# Fitting an antibody to a bacterial regulator

An arginine near the end of a helix sits at the centre of this site, touched by both chains of the starting antibody Fv. The target is a predicted transcriptional regulator from Eubacteriales, possibly just one domain of it. All structures and binding outcomes here are computed estimates, and none has been measured.

Target: MGLRLVIKLKDVLRERGLTQQQLAEMSGVRRPSISEFATNARTTINKEHLLAIAKALNIRDIRELIDIVDDEKG

Starting design: VH: EVQLVESGGGLVQPGRSLKLSCLASGSTFSDRAMKWIRQAPGKGLEWVASISSDGDLTYYADTVKGRFTISRDNARNTLYLQMTSLRSEDTALYYCAALEIINGHLILAFWGPGTVVTVSS VL: EIVLTQSPTTMAASPGEKVTLNCLASSSVFFITWYQQKSGASPKLWIYGTSKLASGVPNRFSGSGSGTSYSLAISSMEAEDVATYYCLHDRGNTGPTFGAGTKLELK

Numbering runs sequentially along each chain. Antibody residues are marked VH or VL, and unmarked residues belong to the target. Each mutant is built from and compared with the current lead, initially the starting design.

## 1. Around Glu15 and Met26

VH Ser52 grazes Arg14 and Glu15, VH Gly104 grazes Met26, and VL Asn93 hydrogen-bonds to Glu15 through backbone. What follows from VH Ser52 to Asn, VH Gly104 to Arg and VL Asn93 to Leu?

Prediction: The effect is positive, and this mutant becomes the lead. VL Leu93 lies along Glu15, Arg16 and Gly17, VH Arg104 rests on Met26, and VH Asn52 has no lasting contact. The added packing may outweigh losses that include VH Asp54's salt bridge to Arg14.

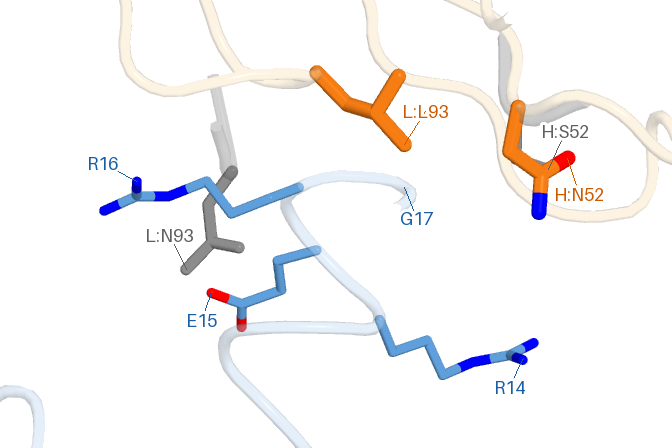
VL Asn93 to Leu and VH Ser52 to Asn near Arg14 to Gly17, with the old binder overlaid on the new pose (old side chains gray, new orange, target blue). These views use one predicted model apiece and draw its polar contacts as dashes; the discussion ignores those that don't recur across predictions.

## 2. Related side chains

VH Leu57 touches Arg14, VH Arg104 touches Met26, and VL Ser28 touches Arg60. How do VH Leu57 to Ile, VH Arg104 to Gln and VL Ser28 to Thr fare?

Prediction: They are expected to hurt, so the lead stays. Each replacement keeps the same partner, leaving the decline unexplained.

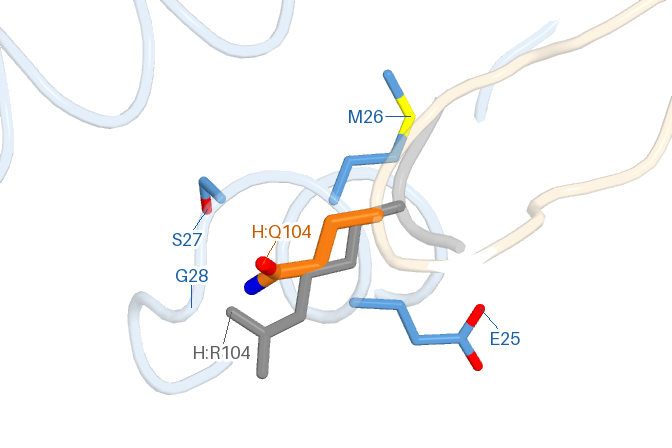
VH Arg104 to Gln beside Glu25 to Gly28.

## 3. Polar groups on VL

VH Thr28 has no stable contact, VL Phe31 packs against Asn58 with a backbone hydrogen bond, and VL Gly92 brushes Arg16. What about VH Thr28 to Ser, VL Phe31 to Tyr and VL Gly92 to Gln?

Prediction: The mutations are predicted to be tolerated, without displacing the lead. VL Tyr31 adds a hydrogen bond to Ala56's backbone, while VL Gln92 bonds to Arg16 and touches Leu18. Losses elsewhere, including VL Arg91's backbone bond to Arg16, may offset these gains.

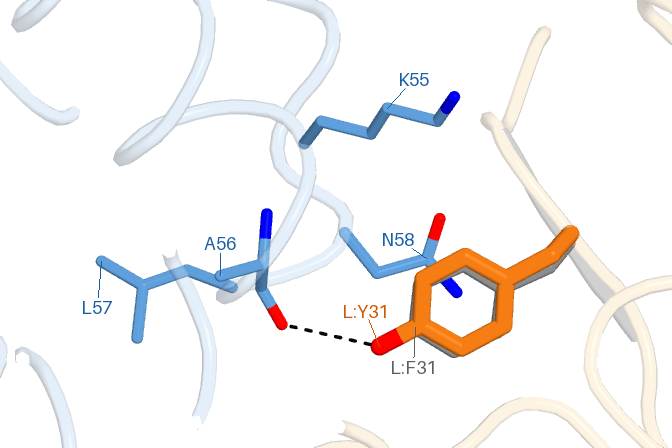
VL Phe31 to Tyr beside Lys55 to Asn58.

## 4. A larger ring

VH Tyr59 skims Glu15, VH Arg104 meets Met26, and VL Ser28 meets Arg60. What do VH Tyr59 to Trp, VH Arg104 to Lys and VL Ser28 to Ala do?

Prediction: Little change is expected, and the lead stands. VH Trp59 covers Arg14 and Glu15 to no evident net benefit. The other replacements keep their partners, and lysine plausibly mimics arginine's long, positive side chain.

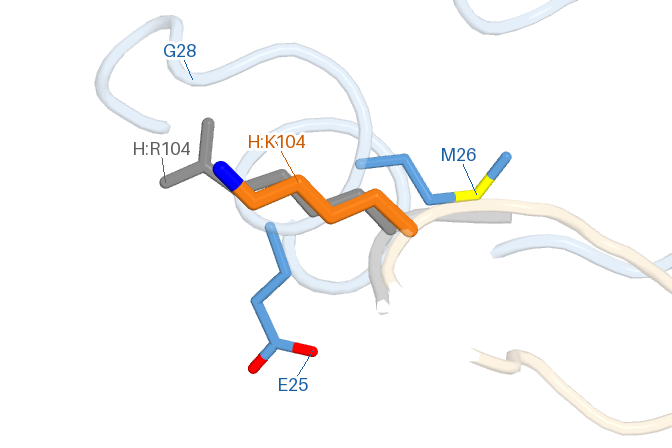
VH Arg104 to Lys near Glu25, Met26 and Gly28.

## 5. Away from the surface

None of VH Arg32, VH Leu99, VH Ile107 and VL Gly95 steadily touches the target. What if they become Lys, Asp, Val and Leu, respectively?

Prediction: The predicted effect is neutral, leaving the lead in place. The replacements also stay out of contact, probably explaining why even a new charge passes unnoticed.

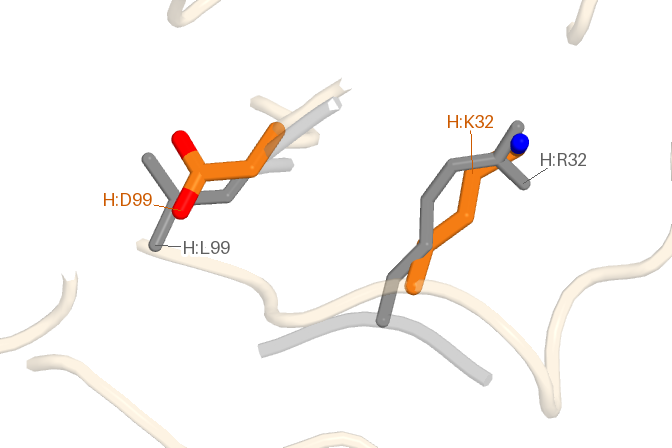
VH Arg32 to Lys and VH Leu99 to Asp, with no target residue near enough to draw.

## 6. Charge and bulk

VH Asp56 forms a salt bridge with Arg14, VH Leu106 touches Leu18 and Met26, and VL Leu93 spans Glu15 to Gly17. Consider VH Asp56 to Arg, VH Leu106 to Arg and VL Leu93 to Tyr: what happens?

Prediction: The set is predicted to diminish binding sharply and is dropped. VH Arg106 gains a bond to Arg16's backbone, but the salt bridge disappears and VL Tyr93 reaches only Glu15. Extra positive charge near target arginines and reduced packing could both contribute.

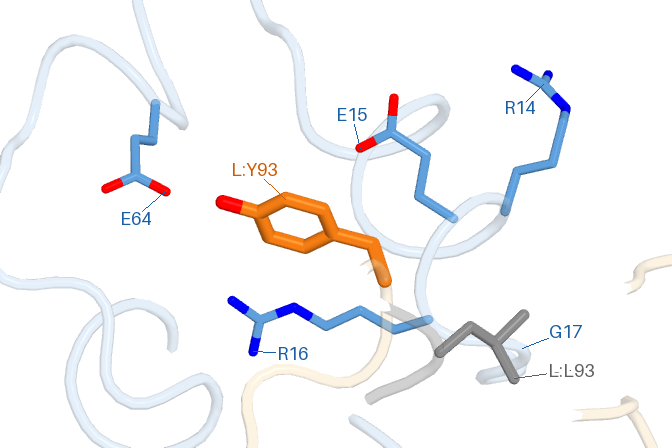
VL Leu93 to Tyr near Arg14 to Gly17 and Glu64.

## 7. Moving aromatics

VH Leu106 contacts Leu18 and Met26, and VL Phe31 contacts Asn58. VL Phe30 nestles among Ala54, Lys55 and Asn58 to Arg60, while VL Arg91 lies against Arg16 and pairs with Glu64. What comes of VH Leu106 to Val, VL Phe30 to Leu, VL Phe31 to Tyr and VL Arg91 to Tyr?

Prediction: The effect is strongly negative, so the lead remains. No reliable pose emerges. Since VL Tyr31 was tolerated earlier, suspicion falls on the other mutations, especially those removing the well-surrounded ring and the salt bridge.

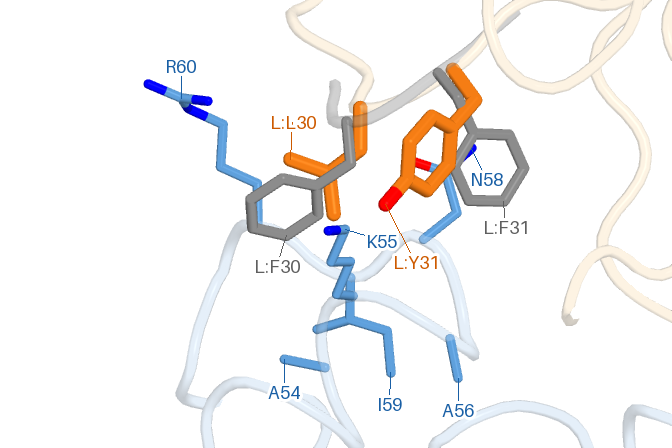
VL Phe30 to Leu and VL Phe31 to Tyr near Ala54 to Ala56 and Asn58 to Arg60.

## 8. Light-chain loops

VL Phe31 rests on Asn58, VL Gly92 grazes Arg16, and VL Leu93 covers Glu15 to Gly17. How do VL Phe31 to Ser, VL Gly92 to Asn and VL Leu93 to Met compare?

Prediction: They are expected to hurt badly and are discarded. VL Met93 preserves leucine's contacts and VL Asn92 meets Arg16. VL Ser31 keeps the backbone bond but stops packing against Asn58, making the missing ring a plausible cause.

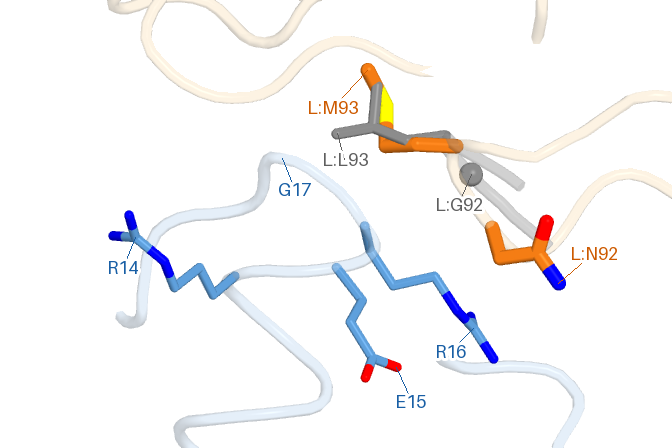
VL Leu93 to Met and VL Gly92 to Asn beside Arg14 to Gly17.

## 9. Revisiting a VL pair

VH Ala33 lacks steady contact, VL Phe31 touches Asn58, and VL Gly92 skims Arg16. What results from VH Ala33 to Ile with VL Phe31 to Tyr and VL Gly92 to Gln?

Prediction: The combination is predicted to boost binding and becomes the lead. The bonds to Ala56 and Arg16 from mutant 3 return, and VH Ile33 reaches Gly17, where the absence of a side chain allows close approach. The VL pair was neutral alongside VH Ser28, so isoleucine probably contributes, perhaps in concert with it.

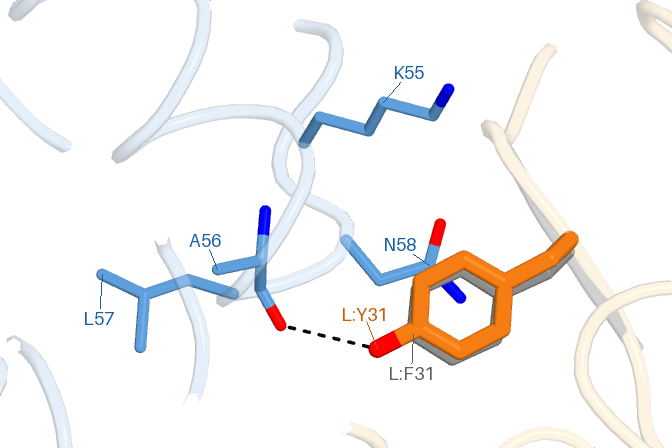
VL Phe31 to Tyr next to Lys55 to Asn58.

## 10. Charges and a proline

VH Tyr59 brushes Glu15, VH Arg104 touches Met26, VL Ser28 touches Arg60, and VL Arg91 contacts Arg16 and Glu64. What about VH Tyr59 to Leu, VH Arg104 to Pro, VL Ser28 to Asp and VL Arg91 to Lys?

Prediction: These are predicted to be severely damaging, and the lead holds. The model finds no convincing pose. Proline may distort its loop, or lysine may poorly replace arginine's flat guanidinium group.

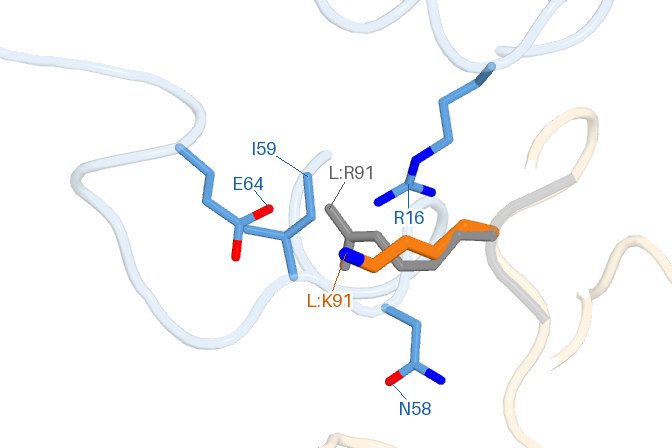
VL Arg91 to Lys among Arg16, Asn58, Ile59 and Glu64.

## 11. Hydrogen-bond partners

VH Asn103 has no regular partner, VL Tyr31 bonds to Ala56 and Asn58, and VL Gln92 bonds to Arg16 and touches Leu18. What follows from VH Asn103 to Gln, VL Tyr31 to Phe and VL Gln92 to His?

Prediction: No real change is expected, so the lead is kept. VL His92 preserves the Arg16 bond, and VL Phe31 holds Asn58 while losing Ala56. The tyrosine hydroxyl appears dispensable here.

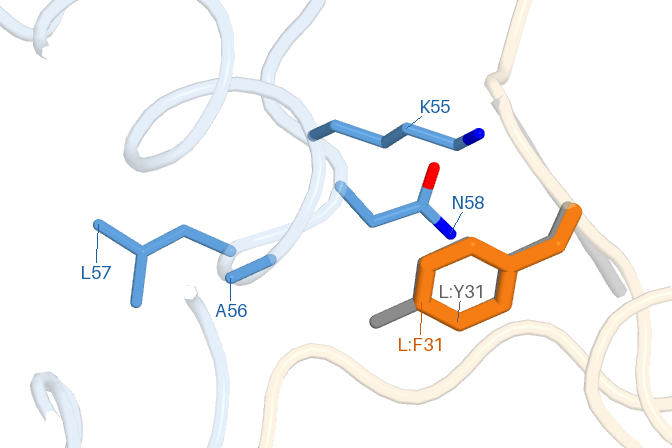
VL Tyr31 to Phe alongside Lys55 to Asn58.

## 12. The first VL loop and VH isoleucines

VH Ile33 touches Gly17, VH Ile101 touches Glu25, and VL Phe30 and VL Tyr31 grip the region around Asn58. How do VH Ile33 to Val, VH Ile101 to Glu, VL Phe30 to Leu and VL Tyr31 to Gln fare?

Prediction: A large negative effect is predicted, and the mutant is set aside. Its pose is uncertain. Removing both rings could undo the packing, and VH Glu101 might repel Glu25.

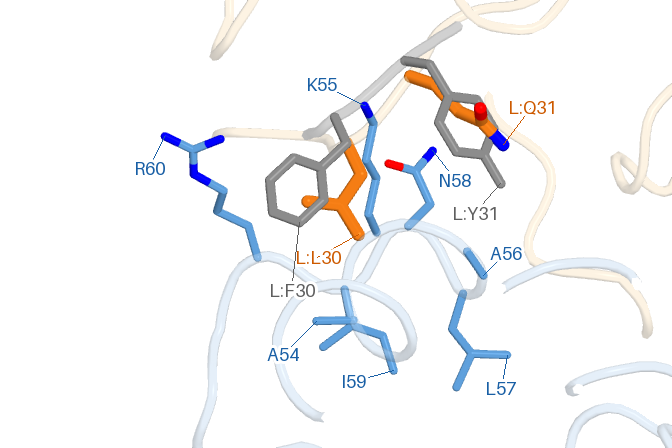
VL Phe30 to Leu and VL Tyr31 to Gln, overlaid on the earlier pose near Ala54 to Arg60.

## 13. Backbone constraints

VH Arg104 meets Met26, VL Arg91 meets Arg16 and Glu64, and VL Leu93 covers Glu15 to Gly17, bonding backbone to backbone with Arg16. What do VH Arg104 to Val, VL Arg91 to Pro and VL Leu93 to Ile do?

Prediction: They are expected to diminish binding greatly, leaving the lead unchanged. No dependable pose is found. Proline cannot form the salt bridge and, with beta-branched isoleucine, may reshape the loop facing Arg16.

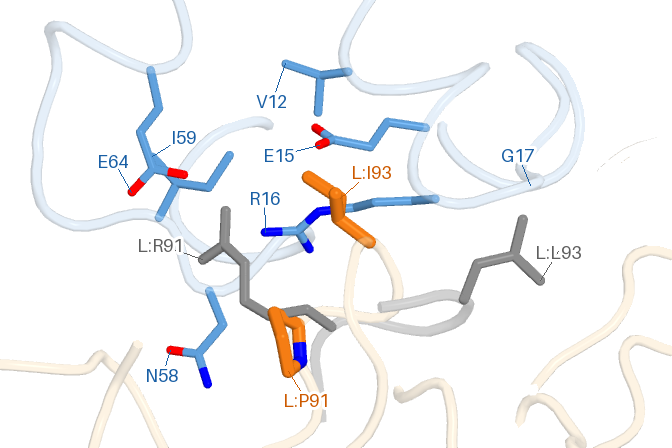
VL Leu93 to Ile and VL Arg91 to Pro, overlaid on the earlier pose near Glu15 to Gly17, Asn58 and Glu64.

## 14. Rings and an acid

VH Leu106 touches Met26, VL Tyr31 bonds to Ala56 and Asn58, and VL Thr94 grazes Glu15. What comes of VH Leu106 to Trp, VL Tyr31 to His and VL Thr94 to Asp?

Prediction: The set is predicted to be very damaging and is not kept. VH Trp106 adds Gln22, and VL His31 keeps Asn58 while trading Ala56 for Lys55's backbone. These contacts do not explain the drop, though VL Asp94 could repel Glu15.

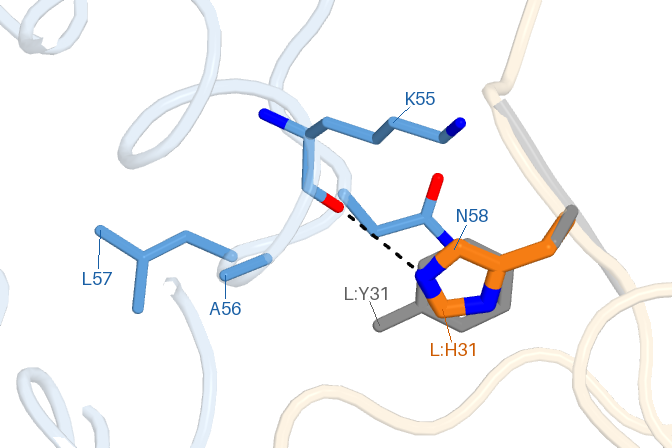
VL Tyr31 to His beside Lys55 to Asn58.

## 15. Restoring starting residues

VH Asp54 now lacks steady contact, VL Tyr31 engages Ala56 and Asn58, and VL Leu93 lines Glu15 to Gly17. What about VH Asp54 to Glu, VL Tyr31 to Phe and VL Leu93 to Asn?

Prediction: The predicted effect is heavily negative, and the lead stays. VL Asn93 only skims the target, losing the backbone bond to Arg16. Because VL Phe31 was tolerated in mutant 11 and VH Glu54 makes no lasting contact, losing leucine is the likeliest cause.

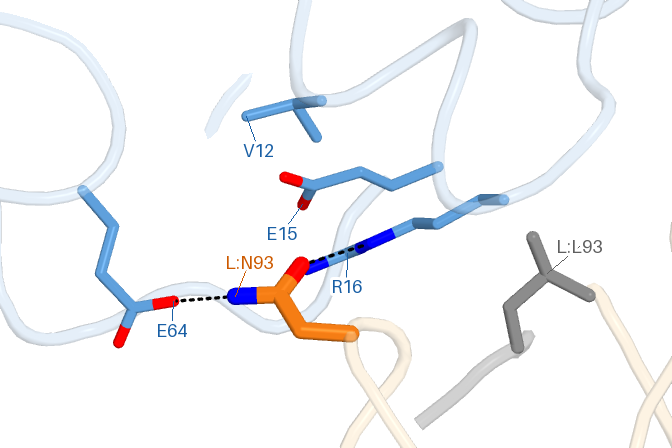
VL Leu93 to Asn near Val12, Glu15, Arg16 and Glu64, with the old binder overlaid on the new pose.

## 16. Prolines in both chains

VH Leu57 touches Arg14, VH Leu106 touches Met26, VL Thr94 brushes Glu15, and VL Gly95 has no steady partner. What results from VH Leu57 to Val, VH Leu106 to Pro, VL Thr94 to Gly and VL Gly95 to Pro?

Prediction: Together they are expected to help, giving a new lead. VH Pro106 keeps Met26, VH Val57 eases off Arg14, and VH Ile101 gains Gln22 and Met26. The prolines may favor suitable loop shapes, though no mutation is isolated.

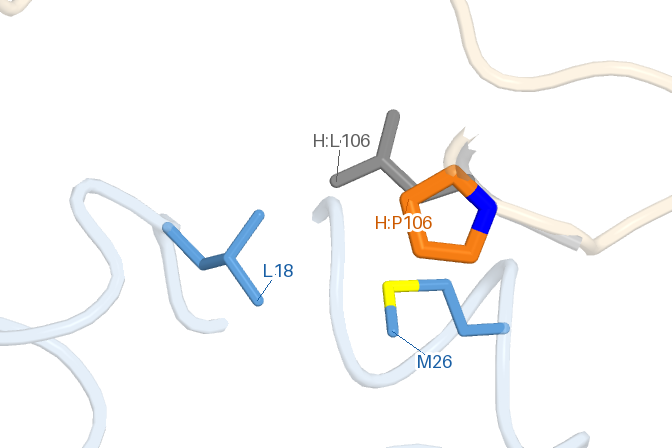
VH Leu106 to Pro beside Leu18 and Met26.

## 17. Exchanging polarity

VH Ile101 rests on Gln22 and Met26, VL Tyr31 engages Ala56 and Asn58, and VL Arg91 lies against Arg16 despite their like charges. How do VH Ile101 to Tyr, VL Tyr31 to Asp and VL Arg91 to Leu fare?

Prediction: They are predicted to hurt severely, and no trustworthy pose appears. Any relief of repulsion seems outweighed, perhaps by losing the VL ring or arginine's shape.

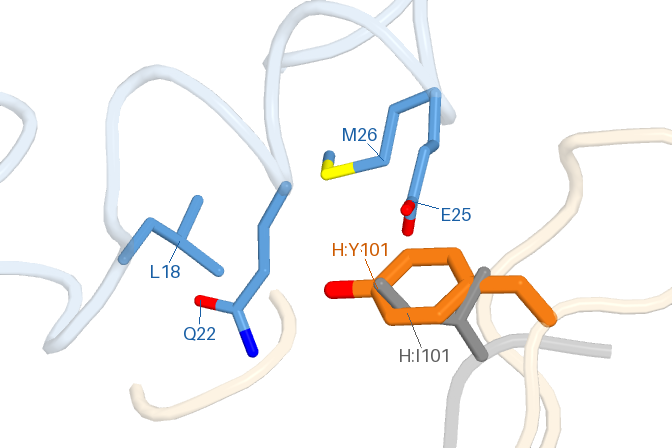
VH Ile101 to Tyr near Leu18, Gln22, Glu25 and Met26.

## What the target wants

The best design is mutant 16, which also carries the mutations of mutants 1 and 9. Its modelled interface is confident, and its predicted binding is far better than the start's.

Final design: VH: EVQLVESGGGLVQPGRSLKLSCLASGSTFSDRIMKWIRQAPGKGLEWVASINSDGDVTYYADTVKGRFTISRDNARNTLYLQMTSLRSEDTALYYCAALEIINRHPILAFWGPGTVVTVSS VL: EIVLTQSPTTMAASPGEKVTLNCLASSSVFYITWYQQKSGASPKLWIYGTSKLASGVPNRFSGSGSGTSYSLAISSMEAEDVATYYCLHDRQLGPPTFGAGTKLELK

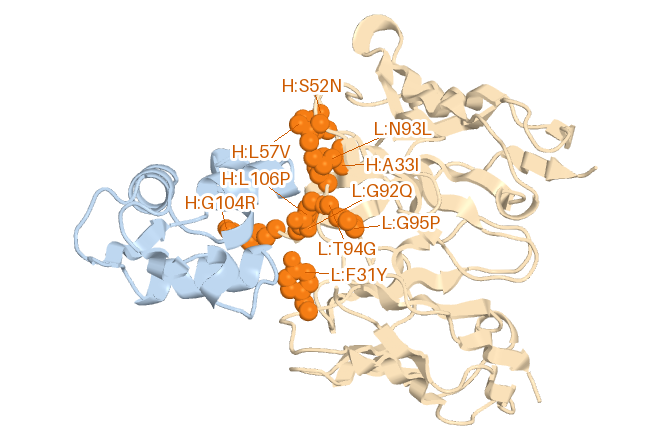
The final complex, with the target pale blue, the binder pale orange and changed side chains as orange spheres.

The predictions favor aromatic packing around Asn58, with Phe at VL 30 and Tyr or Phe at VL 31. Around Arg16 they favor Arg at VL 91, a hydrogen-bonding Gln or His at VL 92, and Leu at VL 93. Every mutant replacing VL Phe30 or VL Arg91 loses a reliable pose, although always with other mutations present.

On VH, they favor Ile33 against Gly17, with VH Ile101, VH Pro106 and a long Arg or Lys at VH 104 around Met26.

They weigh against small or polar replacements for the VL rings, Asn at VL 93, and, more tentatively, charges that match nearby target charges. Extra contacts alone do not reliably improve predicted binding.